# Side-chain requirements at a nanobody interface with a MATH domain

A binding site made of short stretches of strand bordered by polar loops poses a mixed chemical problem. A binder must cover exposed aromatic rings while accommodating nearby charges and backbone groups that would otherwise bond with water. The site considered here lies on the MATH domain of the TNF receptor-associated factor family protein DDB_G0285149 from Dictyostelium discoideum, and the binder is a 120-residue nanobody.

Target sequence: KYSNQWVIENWMQKVIDIPNDEVTSTKRVSCPMFYFNSRKYNVSCFPNGFTPANKDYISLYLHLHEASPNINIKFSFEIVNSDPTKSIKKEKNSYFQNDKGIGWEKFAECKTINTLGEGFVVGNKLTIKFEI

Starting nanobody: QLQLVESGGGLVQPGGSLRLSCAASGFDFSGYIMAWVRQPHGKGLEYIAQISDEDGSTYYSDSVKGRFTISRDNAKNTLYLQMNSLKPEDTAMYYCAKSILSADDPGLYKGQGTQVTVSS

Modelled complex:
């Protein structure tokens, strides 16, 4: 298994920089690429959702950088809270047929994550753990 | 080759109804978020409806909520928009759109569109 964590710096600025009325997807933040079992991955985060329909949510996706991987991958994302019992973790097992990201268009509500003092955004940083 | 072909547009009186269809090909239709966007003449694109690939949940903009219904038939690779209680403000080119979520190029792919004109 592979596990790592990704600390997104200047989180509240990234939330602010995305226009509310964008027709296309909002700007994303991407972790650096990493290798596991000779396959190249990264994770993308849309702080204000992937589409305008998701504007009240954080979207998270796993990308496998291959045109035709044809493999099932079990993976999880966790948005870390300073109180571990409040962390938000979701897991899925999905078939990666192409390089389309797979994950959650509505991983967590923006209000839940972005309310300061609630333990998710600490020091203007958001921490995402992932396992493959 | 990826294609989205919209149909069902036309001229209709205020208060009337139309049903738009979008025939999709060249991709695994059931695996993608699908949407309708519209563009009134001389204005920008408006994201009016979406249907999720995972659970079929729907979204509507405030401008169409309660009047329009998005649906999909994965067996026929077809997206639909039922438009009721049409208003002159609904006059626009309507585009079927497919989500793009590759590592390099997130966004939307839209078809050529079908014109809807609401006029007495």

Nothing here is measured: the structures and the effects on binding are computed, and are best read as plausible estimates. Residues are numbered sequentially along each chain, without an antibody numbering scheme. Each round mutates the parent sequence, meaning the best nanobody so far, and is judged against it.

## The CDR3 edge and the CDR1–CDR2 face

In round 1, p.Asp105Arg gives a predicted affinity that is probably lower. This position in the binder's third complementarity-determining region (CDR3) only grazes target Arg28, whichever charge it carries. Elsewhere, binder Ser52 loses its hydrogen bond to target Glu105, and binder Leu45 shifts from target Val23 to Asp21 and Glu22. The local contacts offer no clear explanation, and the parent sequence stays unchanged.

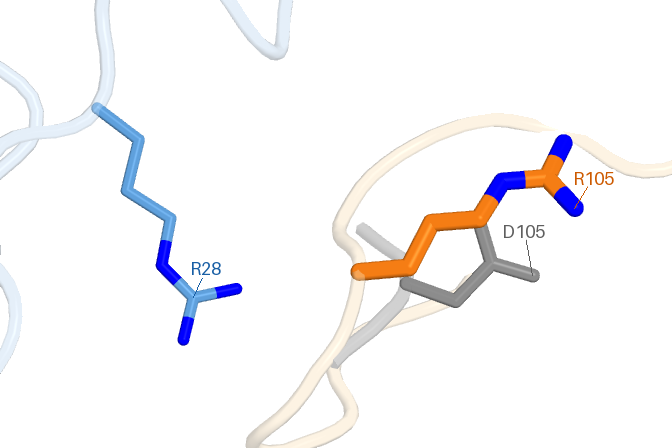
The p.Asp105Arg mutation beside target Arg28, with the old side chain in gray, the new one in orange and the target in blue. Each close-up shows one of several predicted models, with close polar atoms joined by dashes; the description keeps to bonds found in a majority of the models.

Round 2 combines p.Ile33Arg/p.Gln50Val/p.Ala103Asn and is predicted to be severely damaging. In the parent sequence, Ile33 rests against target Phe50 and Glu105, Gln50 hydrogen-bonds to target Thr51 and Glu105, and Ala103 fits against target His63 and His65. The mutant cannot be placed reliably on the target, so its contacts are unknown. Disturbing both packing and polar bonds may be too much, but no single mutation can be blamed.

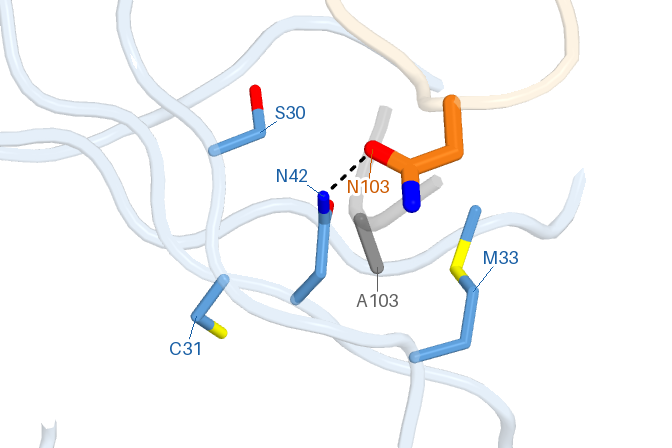
The p.Ala103Asn site, with the old binder superimposed on the new pose near target Ser30, Cys31, Met33 and Asn42.

With p.Gly31Glu/p.Ser52Lys/p.Tyr59Trp in round 3, predicted affinity is far lower. Each new side chain looks locally suitable. Binder Glu31 keeps the backbone hydrogen bond to target Lys100 and adds a salt bridge, Lys52 replaces a hydrogen bond to target Glu105 with a salt bridge, and Trp59 extends the packing from target Ala53 to Pro52. However, binder Ile33 loses contact with target Phe50 and Glu105, and binder Gln50 no longer bonds to that glutamate. The larger residues may displace neighbors that contribute more than the new charge pairs do.

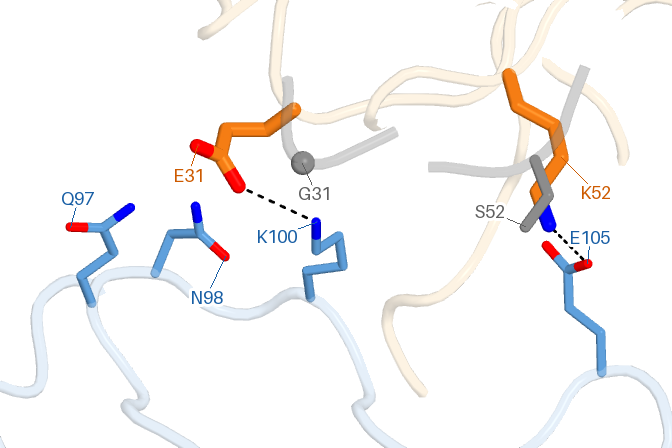
The p.Gly31Glu/p.Ser52Lys mutations with target Gln97, Asn98, Lys100 and Glu105.

## The target histidines and the loop around Asp99

Round 4 tests p.Ala103Asn alone, and the mutation is predicted to be damaging. Asparagine preserves the backbone hydrogen bond to target Arg28 and gains a hydrogen bond to target His65, but gives up alanine's packing against His63. Binder Ile33 also parts from target Glu105. A methyl group probably fits beside the histidines better than an amide that must shed water.

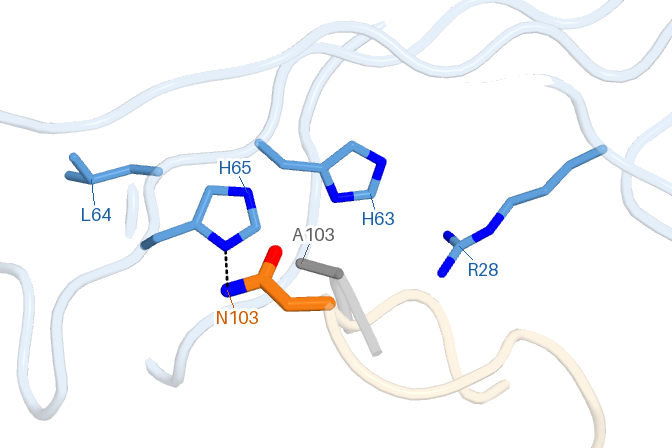
The p.Ala103Asn mutation among target Arg28, His63, Leu64 and His65.

Round 5 introduces p.Tyr32Asp in CDR1, which lowers predicted affinity. The tyrosine hydrogen-bonds to target Asn98 and lies against target Lys100, whereas aspartate offers a salt bridge to that lysine instead. The bridge between binder Glu54 and target Lys92 also disappears. Lysine has a long hydrocarbon stem, and covering it with a ring may be worth more than pairing its charge.

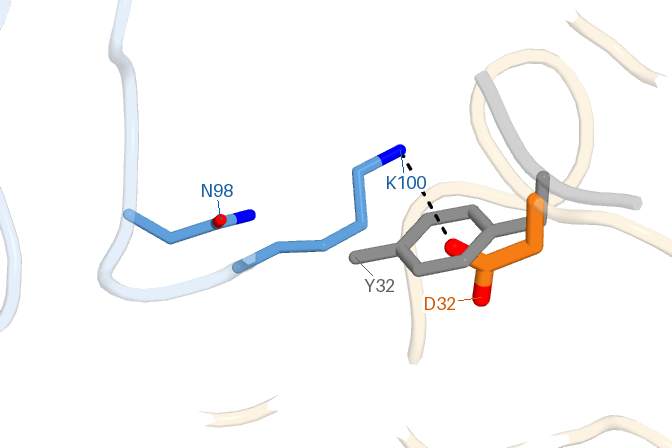
The p.Tyr32Asp mutation next to target Asn98 and Lys100.

In round 6, p.Ser102His is predicted to be tolerated, with no clear gain. The serine's backbone hydrogen bond to target Arg28 gives way to packing and a hydrogen bond with target Asp99, while binder Leu101 loses contact with target His63. These changes plausibly cancel, and the starting nanobody remains the parent sequence.

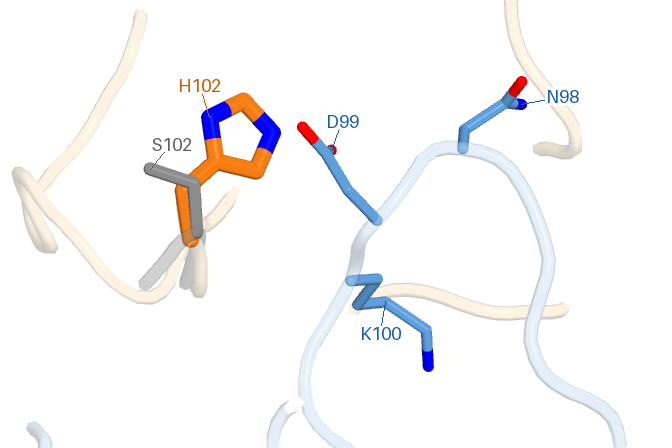
The p.Ser102His mutation with target Asn98, Asp99 and Lys100.

At the same position, p.Ser102Thr in round 7 gives higher predicted affinity. Threonine lies against target Asp99, although the backbone bond to target Arg28 is absent from this model. Histidine reaches the same aspartate, so that contact alone is an insufficient explanation. The smaller threonine may succeed because it does so without disturbing binder Leu101. Thr102 is carried forward.

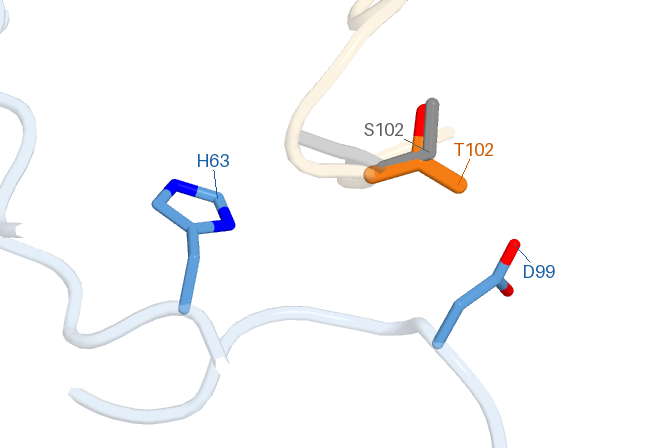
The p.Ser102Thr mutation with target His63 and Asp99.

The mutation in round 8, p.Ile100Trp, is predicted to be damaging. Binder Ile100 makes only marginal contact with target Phe50, and tryptophan settles against target Lys100 instead. Meanwhile, packing is lost between binder Leu101 and target Gly101, and between binder Pro106 and target Phe46. The bulky indole seems to gain its contact at the expense of the rest of CDR3, and isoleucine is retained.

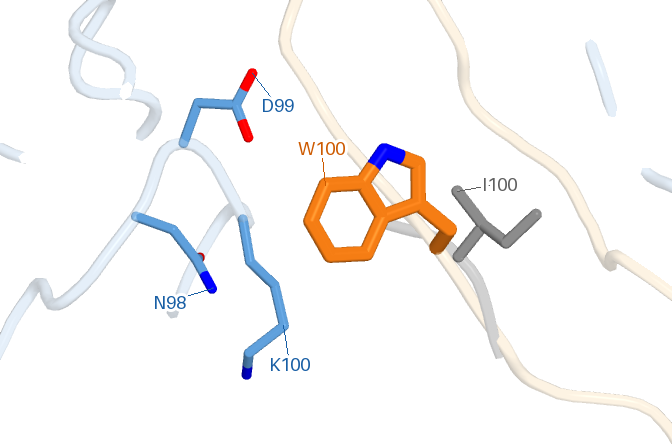
The p.Ile100Trp mutation beside target Asn98, Asp99 and Lys100.

Round 9, p.Gly31Ser, leaves predicted affinity about the same. Glycine and serine both make a backbone hydrogen bond to target Lys100, an interaction that needs no particular binder side chain. A contact between binder Val37 and target Val23 lapses without evident cost. The parent sequence keeps glycine.

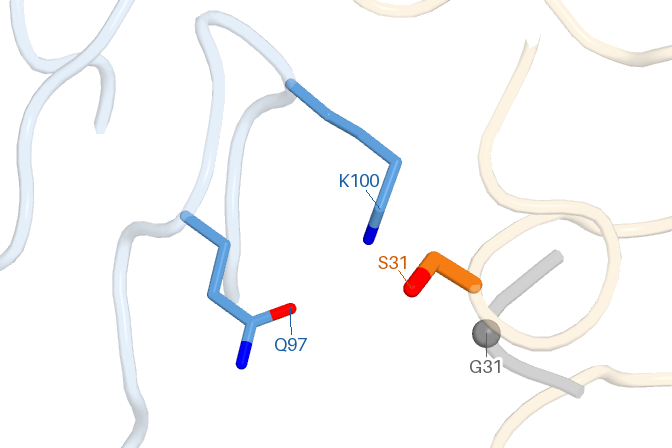
The p.Gly31Ser mutation near target Gln97 and Lys100.

## The aromatic patch and its rim

In round 10, p.Leu108Phe is predicted to be slightly advantageous. In the parent sequence, this leucine at the end of CDR3 touches target Val23, whereas phenylalanine meets target Thr51. The ring may cover this rim a little better, although exchanging one contact for another says little about why. Phe108 joins Thr102 in the parent sequence.

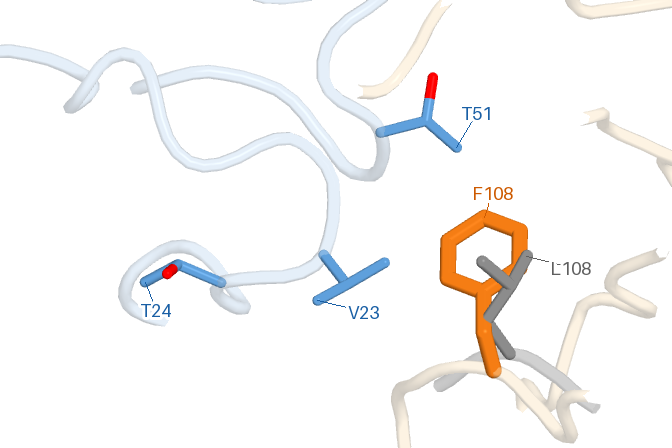
The p.Leu108Phe mutation with target Val23, Thr24 and Thr51.

Round 11 applies p.Asp28Thr/p.Leu101Phe/p.Ala103Asp, and predicted affinity is much lower. Binder Leu101 nestles among target Phe46, Phe50, Tyr61 and His63, with its backbone bonded to that of target Gly101. Phenylalanine finds other contacts, but loses both Phe46 and this backbone pairing. Binder Asp103 lacks alanine's packing against target His63 and His65, while binder Thr28 makes closer contact with target Gln97. An oversized residue at 101 and a charge at 103 are both plausible causes, which this round cannot separate. None of the mutations is kept.

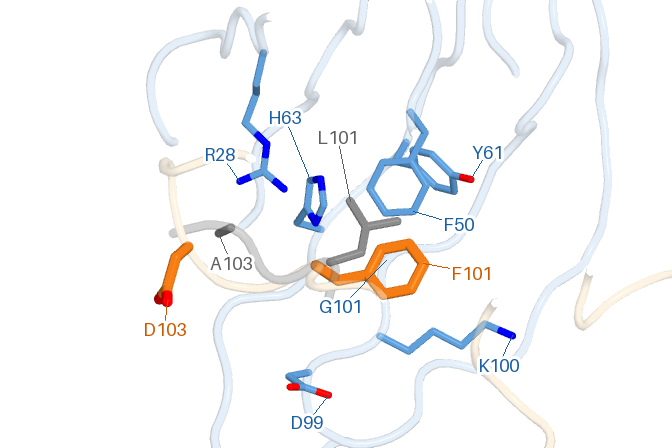
The p.Leu101Phe/p.Ala103Asp mutations among target residues including Arg28, Phe50, Tyr61, His63 and Gly101.

The combination p.Gln50Trp/p.Tyr59Phe/p.Thr102Arg in round 12 is predicted to be highly damaging and is set aside. In the parent sequence, Gln50 bonds to target Thr51 and Glu105, Tyr59 covers target Ala53, and Thr102 touches target Asp99, here with a backbone bond to target Arg28. No trustworthy binding arrangement emerges for the mutant. As in round 2, binder Gln50 is replaced, which suggests that its polar bonds matter without isolating their effect.

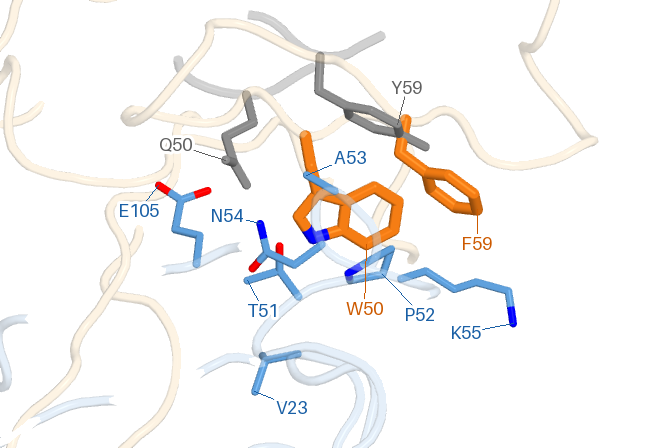
The p.Gln50Trp/p.Tyr59Phe mutations with target residues including Thr51, Pro52, Ala53 and Glu105.

## The target loop from Thr24 to Arg28

For p.Asp28Thr/p.Asp105Arg/p.Pro106Ala in round 13, predicted affinity is higher. Binder residue 28 stays peripheral, brushing target Asn98 instead of Gln97. Binder Arg105 hydrogen-bonds to the backbone of target Thr24, where aspartate only skims target Arg28. Binder Ala106 gives up proline's contact with that arginine, retains target Phe46 and pairs its backbone with that of target Thr26. Replacing proline frees an amide hydrogen and relaxes the chain, which may allow this pairing. All three mutations enter the parent sequence, with none individually credited.

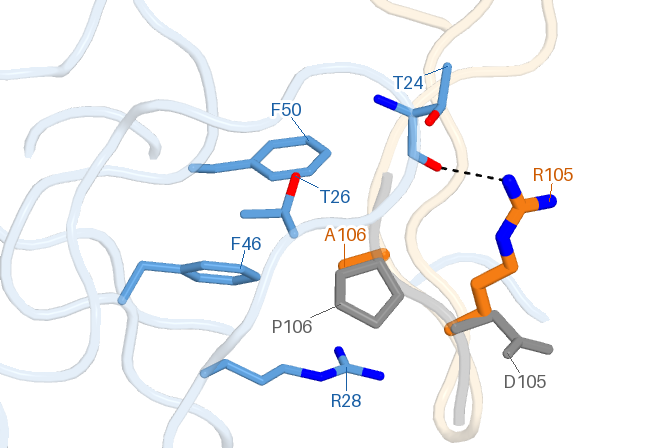
The p.Asp105Arg/p.Pro106Ala mutations with target Thr24, Thr26, Arg28, Phe46 and Phe50.

Round 14 makes p.Ala106Tyr, which is predicted to be tolerated without improvement. Tyrosine loses the pairing with target Thr26 but still touches Phe46, and it both leans on target Arg28 and hydrogen-bonds to its backbone. In CDR1, Tyr32 gains a bond to target Asn98 as Gly31 loses its bond to target Lys100. Position 106 apparently accommodates either set of interactions, and alanine stays.

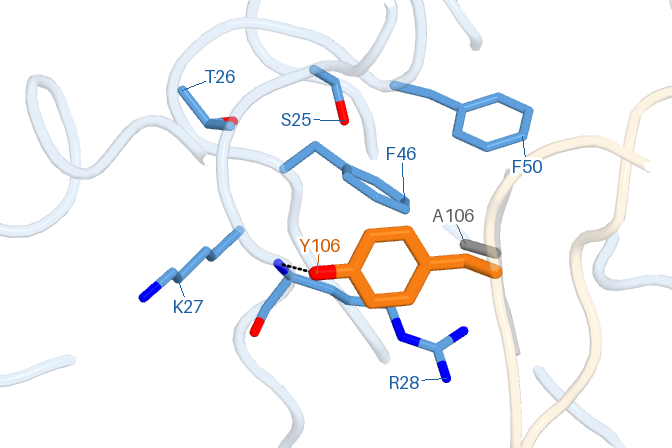
The p.Ala106Tyr mutation with target residues including Thr26, Arg28, Phe46 and Phe50.

The reversion p.Arg105Asp in round 15 leaves predicted affinity essentially unchanged. The bond to target Thr24 is replaced by a glancing contact with target Arg28. Binder Tyr47 also reaches target Glu22, and binder Gly31 loses its bond to target Lys100. Arginine is retained, but this result and round 1 suggest that the gain in round 13 owes more to p.Pro106Ala, p.Asp28Thr or both.

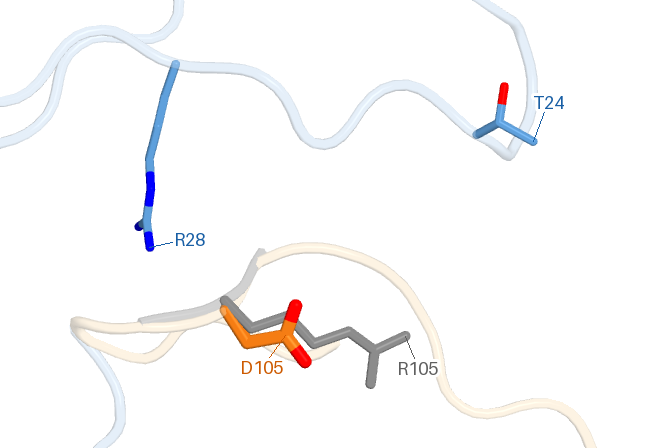
The p.Arg105Asp mutation beside target Thr24 and Arg28.

## The interface as a whole

The best design is that of round 13, which carries p.Asp28Thr/p.Ser102Thr/p.Asp105Arg/p.Pro106Ala/p.Leu108Phe. Its interface is modelled with confidence, and its predicted affinity is far higher than that of the starting nanobody.

Final nanobody: QLQLVESGGGLVQPGGSLRLSCAASGFTFSGYIMAWVRQPHGKGLEYIAQISDEDGSTYYSDSVKGRFTISRDNAKNTLYLQMNSLKPEDTAMYYCAKSILTADRAGFYKGQGTQVTVSS

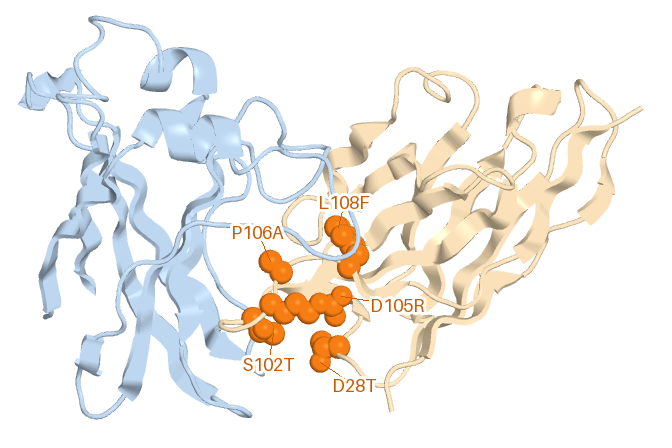
The whole final complex, with the target in pale blue, the binder in pale orange and side chains that differ from the start as orange spheres.

The predictions favor a compact CDR3 center, with leucine at binder position 101 on the target's aromatic patch, threonine at 102 against target Asp99, and alanine at 103 beside the histidines. Alanine and tyrosine serve comparably at 106, where proline may be less suitable. Phenylalanine is slightly preferred to leucine at 108, and position 105 shows no consistent charge preference.

On the binder's other contact face, the favored designs keep a small residue at 31, tyrosine at 32 against target Lys100, and isoleucine at 33 against target Phe50. Neutral hydrogen-bonding side chains at 50 and 52 engage target Glu105, although positions 33, 50, 52 and 101 are varied only in combinations. The predictions argue against tryptophan at 100, larger polar residues at 103, and, more generally, new salt bridges or added bulk that come at the cost of existing close packing.